Researcher: The target is a DUF4890 domain-containing protein from a Flavobacterium species, possibly just one domain of it, and the binder is a nanobody of 121 residues.

Target sequence: MKNSTLFIMVFLATVSTGFAQKATSDQQALALTEKMQTQIKFNDDTKAKVYAINLDFIVKTQQLRDSDAGKAQKFKSLKSYDDKRATELKKVLTPSEYKLFETFREENREEMKQRYKDRKNE

Starting nanobody: QVQLVESGGGLVQAGGSLRLSCTASGYTSGILSLAWYRQAPGKERELVAAISINGMTMYADSVKGRFTISRDNTKNTVSLQMDSLKPEDTAVYYCNAFVRVGGGGSVADFWGQGTQVTVSS

Structure prediction before any mutation:
């Protein structure tokens, strides 16, 4: 399984059932954006745009989860949404901020894999 | 293309209030957020307030509790209520739309012409 695919699956599960039970899409987008701001240190102008991009991504992923699409189509669509999100972020973040985003994106994938393994062993 | 038309600027005494308004037209279906920015002489343009398509708001620390951003989705209008105005709020205020402008993750800012706000002591 590719690292991007595993991250996307764990991210969907975390967003859907994760830290804030019954959290609205705007609450989830804010939490994600604030985590990213802590990691990347972007300013308030950038934060507002990152939030708008993350909100759209989260709404689309929730709609995909609730759709009748098959498992393979859901993986394909989610990868497409995540790739578009990264492309949009590249236009909003400075080159150095975007490099940090990609670094923390990989670290976040590894952290999510470990949390998933730990939860299964409980 | 998105066109933005601002109104409501002017001269006001410290402690007073103004309401700015901005109407978006053109390619409005791609708007991700609407915002107000300001630029004082000799300073960089800075975010004042933003509102997402779902209505979530963000404010600069310097204006929290004094300014309120709102939108009317039926008219594609964003407003900034500015209360308890201070001389340091003096600036040109710009309406902004952050817009998805094509496939493949293209985003861009669109700006109004700006409206002057002057707060006298």
């Amino acid at each position: 399984m590719k690292n991007s695919t595993l991250f996307i699956m764990v991210f969907l599960a975390t967003v859907s059932t994760g830290f804030a039970q019954k959290a609205t899409s705007d609450q989830q987008a804010l939490a994600l954006t604030e985590k990213m701001q802590t990691q990347i240190k972007f300013n308030d102008d950038t934060k507002a745009k990152v939030y708008a991009i993350n909100l759209d991504f989260i709404v689309k992923t929730q709609q995909l989860r609730d759709s009748d699409a098959g498992k393979a189509q859901k993986f394909k669509s989610l990868k497409s949404y995540d790739d578009k999100r990264a492309t949009e972020l590249k236009k909003v973040l400075t080159p150095s901020e975007y490099k940090l985003f990609e670094t923390f994106r990989e670290e976040n994938r590894e952290e999510m894999k470990q949390r998933y393994k730990d939860r299964k062993n409980e | 293309q998105v066109q933005l038309v601002e109104s409501g600027g002017g001269l006001v005494q410290a402690g007073g209030s103004l309401r700015l308004s901005c109407t978006a037209s053109g390619y409005t279906s791609g708007i991700l957020s609407l915002a107000w920015y300001r630029q004082a002489p000799g300073k960089e343009r800075e975010l004042v307030a933003a509102i997402s398509i779902n209505g979530m708001t963000m404010y600069a620390d310097s204006v929290k509790g004094r300014f309120t951003i709102s939108r009317d989705n039926t008219k594609n209008t964003v407003s900034l209520q500015m209360d308890s105005l201070k001389p340091e709020d003096t600036a040109v205020y710009y309406c902004n739309a952050f817009v998805r402008v094509g496939g493949g993750g293209s985003v861009a800012d669109f700006w109004g012409q700006g409206t002057q706000v002057t707060v006298s002591s």

What is the site like?

Modeller: It is a helical surface that mixes charged and hydrophobic side chains. The nanobody meets it mainly through CDR2 and CDR3, with some framework contact. Residues are numbered sequentially along each chain, without an antibody scheme. Every structure, and every gain, loss or tie, is computed rather than measured.

Researcher: Each design is made from the best so far, the incumbent, and compared with it. Would p.Val107Ile in CDR3 be a predicted step backward?

Modeller: No, more like standing still. Isoleucine rests against the target's Glu88 and Lys91 as valine does, so its extra carbon finds no new partner. The binder's Gly105 gains a backbone hydrogen bond to Lys91, without evident benefit. The starting design remains the incumbent.

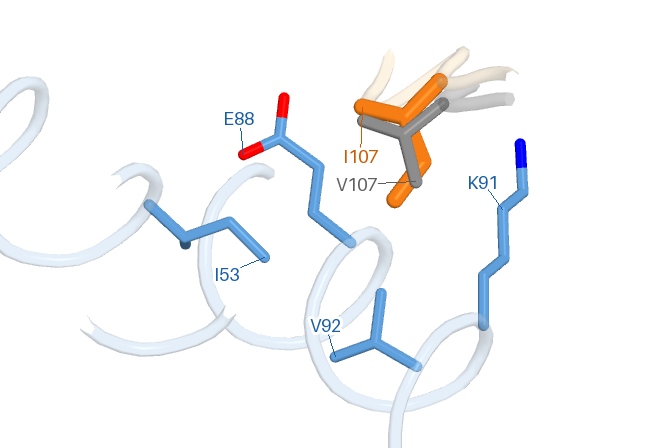
The p.Val107Ile replacement near target Ile53, Glu88, Lys91 and Val92, with the old side chain gray, the new one orange and target residues blue. Here and below, any dashes link polar atoms that lie close in one sampled model; the text follows the consensus of the predictions, so the two can differ.

Researcher: With p.Leu32Arg in CDR1 and p.Ser106Pro in CDR3, is predicted binding tightened or loosened?

Modeller: Loosened, by the look of it. Leu32 only grazes the target's Ala52, whereas arginine forms a salt bridge with the target's Asp56. Position 106 brushes the target's Lys91 either way. The contacts don't explain the decline. Proline may constrain the loop, but the two effects can't be separated, and neither replacement is kept.

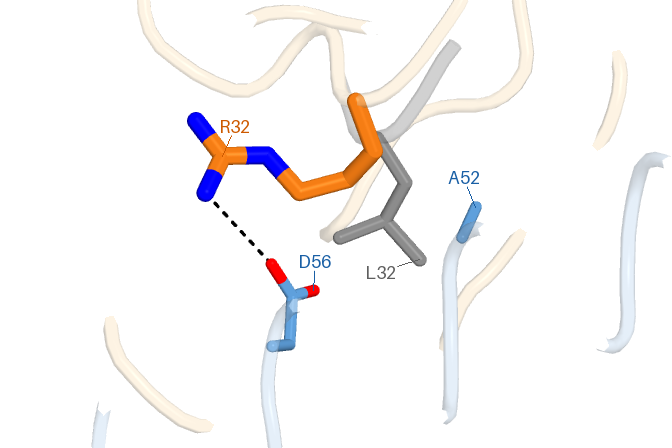
The p.Leu32Arg replacement with target Ala52 and Asp56.

Researcher: Up, down or flat: how does p.Phe98Leu in CDR3 affect computed binding?

Modeller: Down, sharply. Phe98 lies against the target's Lys49, Ala52, Ile53 and Val92, a largely hydrophobic patch. With leucine, no reliable binding arrangement emerges. The patch probably needs the broad ring, so phenylalanine stays.

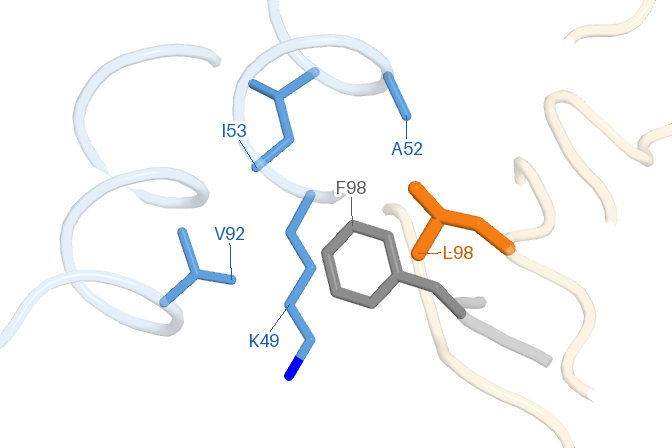
The p.Phe98Leu replacement with target Lys49, Ala52, Ile53 and Val92.

Researcher: Would p.Asn54Lys in CDR2, together with p.Val107Ile, be a predicted step backward?

Modeller: No, a step forward. Lysine keeps asparagine's contact with the target's Leu55 and reaches far enough to hydrogen-bond to the target's Ser25. Ile107 has the same partners as valine. Since that replacement alone made little difference, lysine is the likelier source of the gain. Both enter the new incumbent.

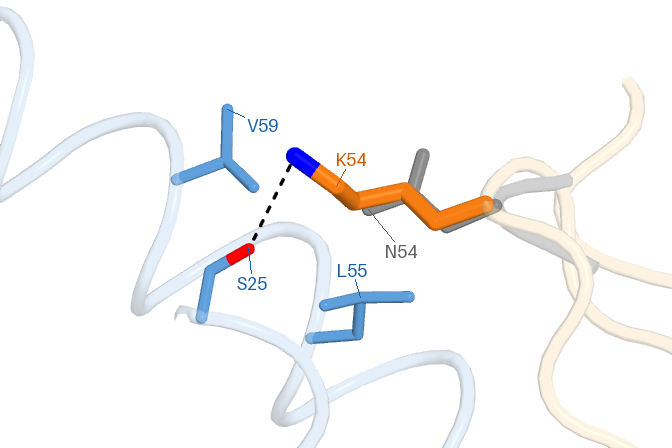
The p.Asn54Lys replacement with target Ser25, Leu55 and Val59.

Researcher: With p.Asp109Ala in CDR3, does the modelled binding tighten or loosen?

Modeller: It loosens greatly. Asp109 forms a salt bridge with the target's Lys49. Alanine offers no countercharge, and the nanobody can no longer be placed with confidence. That suggests the charge pair helps anchor it. Aspartate is retained.

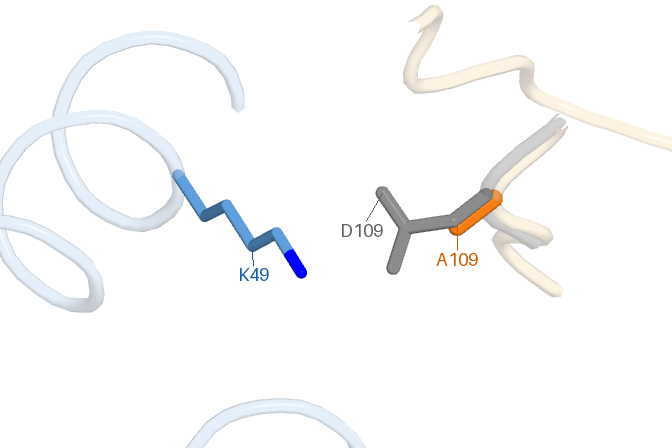
The p.Asp109Ala variant laid onto the earlier design's pose, with target Lys49.

Researcher: Up, down or flat for predicted binding with p.Ser52Phe in CDR2?

Modeller: Up. Serine touches only the target's Tyr51, while phenylalanine spreads across the target's Ala48, Tyr51 and Ala52. The binder's Ile53 also comes against the target's Leu55. The framework's Tyr37 loses its hydrogen bond and packing with the target's Asp45, but covering more hydrophobic surface appears to outweigh that. This design becomes the incumbent.

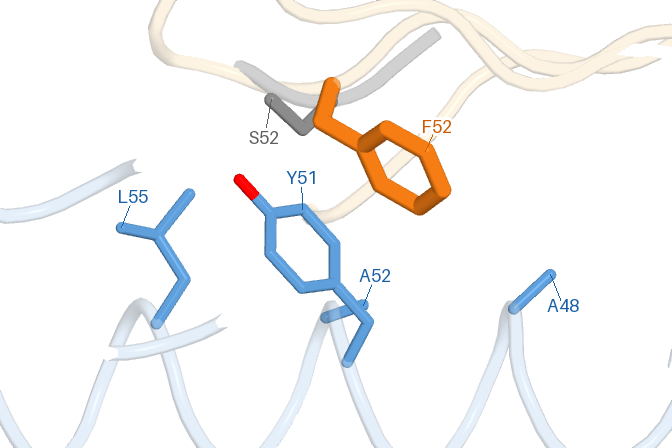
The p.Ser52Phe replacement with target Ala48, Tyr51, Ala52 and Leu55.

Researcher: Would p.Ser33Asn in CDR1 plus p.Met56Ser in CDR2 set predicted binding back?

Modeller: No, it stays about level. Position 33 hardly reaches the target's Ala52 with either side chain. At 56, methionine's packing against the target's Leu30 and Tyr51 gives way to serine's contact with Asp26 and hydrogen bond to Tyr51. The polar contacts may offset the lost packing. Neither replacement is carried forward.

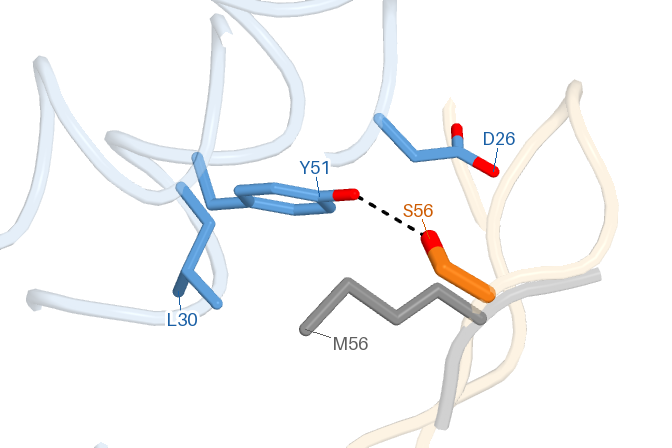
The p.Met56Ser replacement with target Asp26, Leu30 and Tyr51.

Researcher: With p.Phe52Ala in CDR2 and p.Gly105Phe in CDR3, is binding expected to be tighter or looser?

Modeller: Much looser, it appears. Alanine keeps only the target's Tyr51 among the ring's partners. Phe105 leans on the target's Lys84, giving up glycine's backbone hydrogen bond to Lys91. The binder's Tyr37 regains its hydrogen bond to Asp45, but CDR3 loses the contacts from Phe98 to Val92, Arg100 to Glu88 and Ile107 to Lys91. Both loops suffer, so either replacement could be responsible. The incumbent stands.

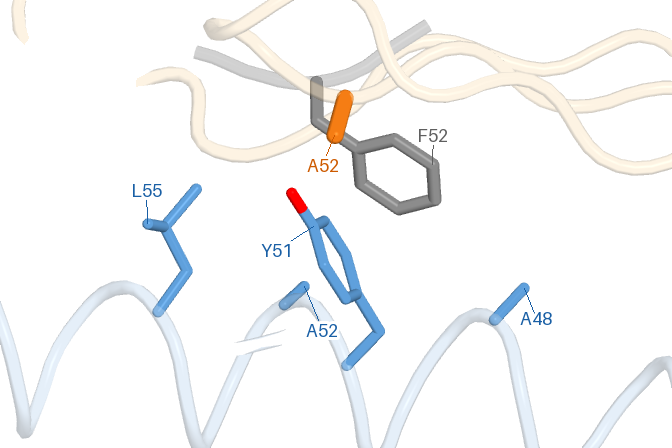
The p.Phe52Ala replacement with target Ala48, Tyr51, Ala52 and Leu55.

Researcher: Does p.Met56Arg in CDR2 send computed binding up, down or nowhere?

Modeller: Up. Arginine preserves methionine's packing against the target's Leu30 and Tyr51, and adds both packing and a salt bridge with the target's Asp26. A long stem with a positive tip seems well matched to a hydrophobic surface with an acid beside it. Arg56 joins the incumbent.

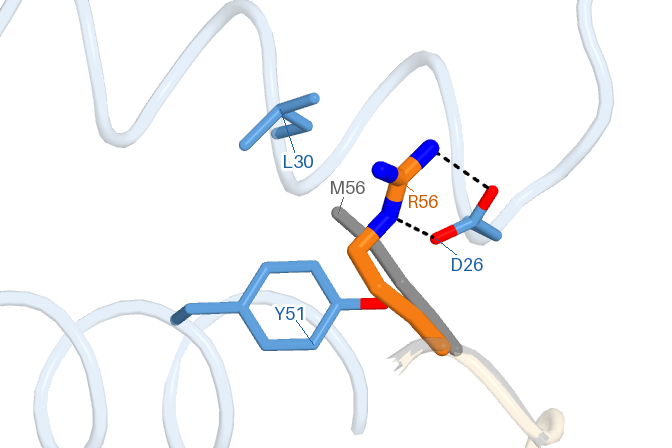
The p.Met56Arg replacement with target Asp26, Leu30 and Tyr51.

Researcher: Would p.Arg100Ser in CDR3 be a step backward in the predictions?

Modeller: No, more like marking time. Arg100 forms salt bridges with the target's Asp56 and Glu88, but also sits near the like charge of its Lys60. Serine gives up both bridges and hydrogen-bonds to Lys60, while the binder's Ser106 gains a hydrogen bond to the target's Lys84. Those bonds and the relief from repulsion plausibly balance the loss. The incumbent keeps arginine.

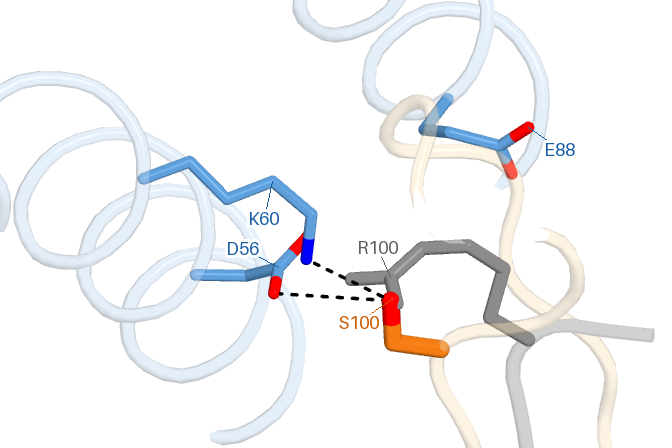
The p.Arg100Ser replacement with target Asp56, Lys60 and Glu88.

Researcher: With p.Phe52Ser, is the modelled hold on the target tightened or loosened?

Modeller: Loosened, and by a lot. Serine touches Tyr51 but leaves the target's Ala48 and Ala52. The binder also loses Ile53's packing with Leu55 and Leu47's backbone hydrogen bond to Asp45. Its Tyr37 returns to Asp45 and its Gly105 hydrogen-bonds to Lys91, evidently without making up the difference. This single replacement supports the value of the ring, which stays.

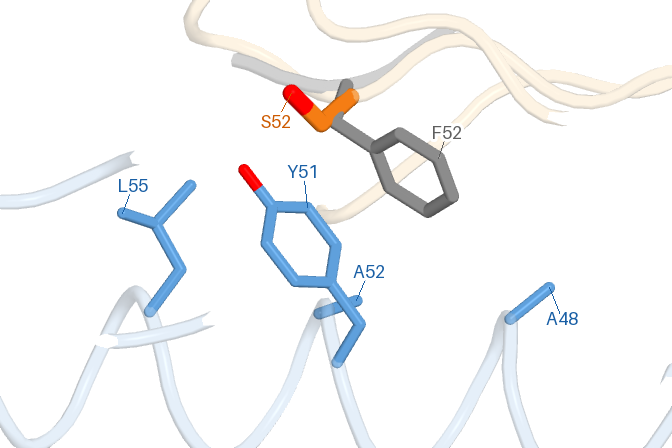
The p.Phe52Ser replacement with target Ala48, Tyr51, Ala52 and Leu55.

Researcher: Up, down or flat: what is predicted for binding with p.Arg56Tyr?

Modeller: Far down. The nanobody shifts on the target. Arginine's contacts with Asp26, Leu30 and Tyr51 vanish, and tyrosine lands against the target's Lys49 and Val92. The backbone hydrogen bond from the binder's Leu47 to Asp45 goes too. A rigid, uncharged ring seems unable to do arginine's job, and it is not adopted.

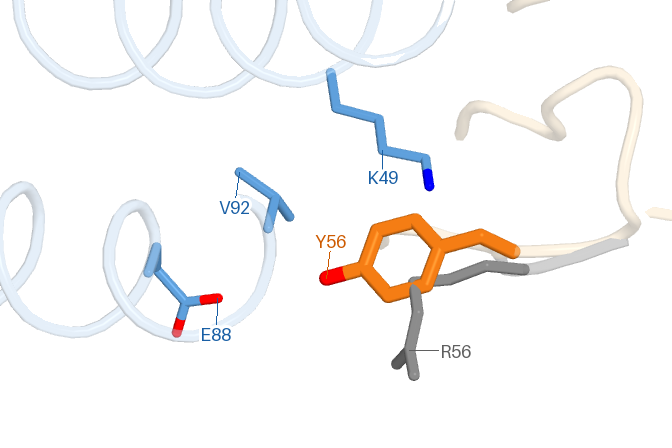
The p.Arg56Tyr replacement, with the old binder laid onto the new pose, near target Lys49, Glu88 and Val92.

Researcher: Would p.Gly103Asn in CDR3 cost any predicted binding?

Modeller: No, it comes out much the same. Glycine just skims the target's Lys84, and asparagine makes no consistent contact. There seems to be little to gain or lose here, and the incumbent is unchanged.

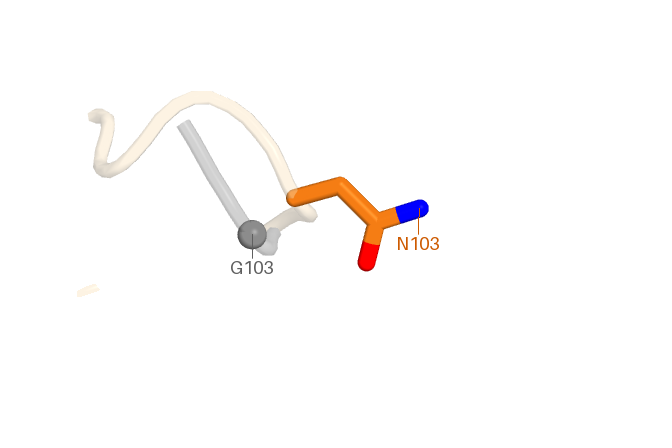
The p.Gly103Asn replacement, with no target residue close enough to be drawn.

Researcher: With p.Asp109Ser, is binding computed to tighten or loosen?

Modeller: To loosen severely. Serine cannot reproduce the salt bridge to the target's Lys49 and, as with alanine, there is no trustworthy model of the complex. A small polar group is apparently not enough, which points to the negative charge. Asp109 stays.

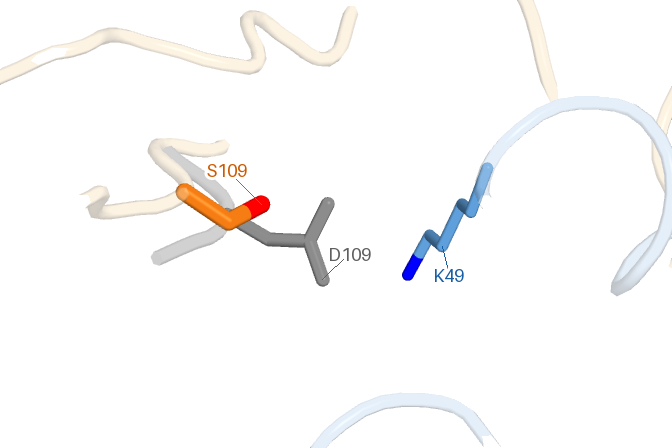
The p.Asp109Ser variant laid onto the earlier design's pose, with target Lys49.

Researcher: Up, down or flat for expected binding with p.Phe52Ile?

Modeller: Down, though less steeply than with serine. Isoleucine holds the target's Tyr51 and Ala52 but misses Ala48. The binder's Ile53 and Lys54 both leave Leu55, and its Leu32 leaves Asp56. It gains backbone hydrogen bonds from Arg56 to Tyr51 and Gly105 to Lys91, plus packing from Met58 to Lys47. Hydrophobicity seems to help, but a branched chain covers less than the ring. Phe52 remains.

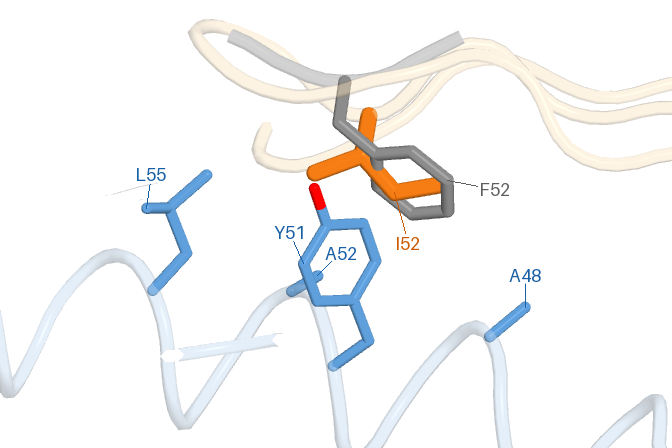
The p.Phe52Ile replacement with target Ala48, Tyr51, Ala52 and Leu55.

Researcher: Would p.Arg56Ile be a predicted step backward?

Modeller: Yes, a large one. Isoleucine keeps the target's Tyr51 but loses Leu30 and Asp26, salt bridge included. It probably lacks both the reach and the charge that favor arginine, so the incumbent holds.

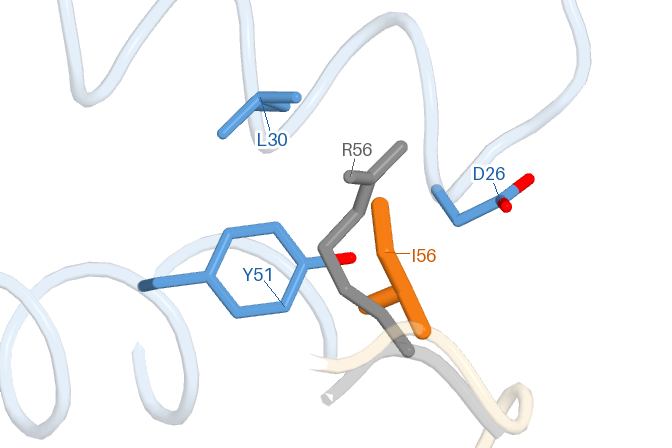
The p.Arg56Ile replacement with target Asp26, Leu30 and Tyr51.

Researcher: With p.Gly103Ser, is predicted binding tightened or loosened?

Modeller: Seemingly neither. Serine, like glycine, has only a glancing contact with the target's Lys84. As with asparagine, the position looks peripheral, and glycine stays.

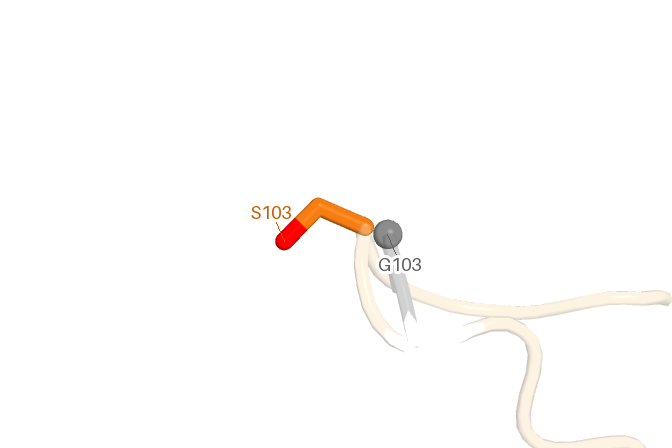
The p.Gly103Ser replacement, with no target residue close enough to be drawn.

Researcher: Which design comes out best overall?

Modeller: The one carrying p.Ser52Phe, p.Asn54Lys, p.Met56Arg and p.Val107Ile. It is predicted to bind far better than the start, with a confidently modelled interface.

Final nanobody: QVQLVESGGGLVQAGGSLRLSCTASGYTSGILSLAWYRQAPGKERELVAAIFIKGRTMYADSVKGRFTISRDNTKNTVSLQMDSLKPEDTAVYYCNAFVRVGGGGSIADFWGQGTQVTVSS

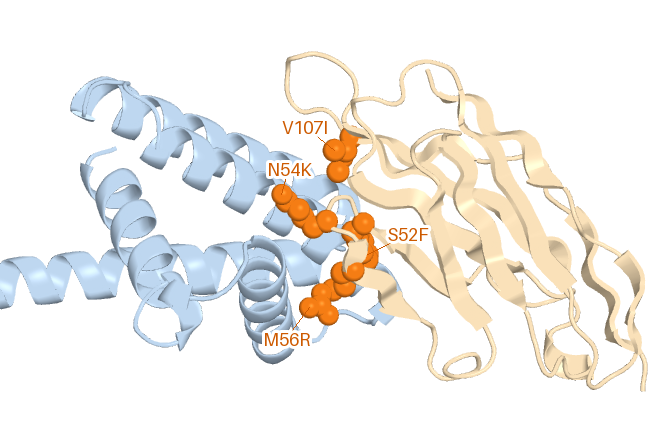
The whole final complex, with the target pale blue, the binder pale orange and the side chains that differ from the start as orange spheres.

Researcher: So what does this target want from a binder?

Modeller: The predictions favor two aromatic rings and two charge pairs. The binder's Phe52 covers the target's Ala48, Tyr51 and Ala52, and its Phe98 covers Lys49, Ala52, Ile53 and Val92. Its long, positive Arg56 lies along Leu30 and Tyr51 to reach Asp26, while its negative Asp109 pairs with Lys49. Lysine also looks useful at binder position 54, against Leu55, although its hydrogen bond to Ser25 is absent from the final model.

There is latitude elsewhere in the binder: position 100 accepts serine, 103 accepts small polar residues, and 107 takes valine or isoleucine. The predictions argue against shrinking either ring, removing the charge at 109, or exchanging Arg56 for tyrosine or isoleucine. They also caution against simply collecting salt bridges, since the design that adds one at position 32 fares worse and those at 100 can be traded away.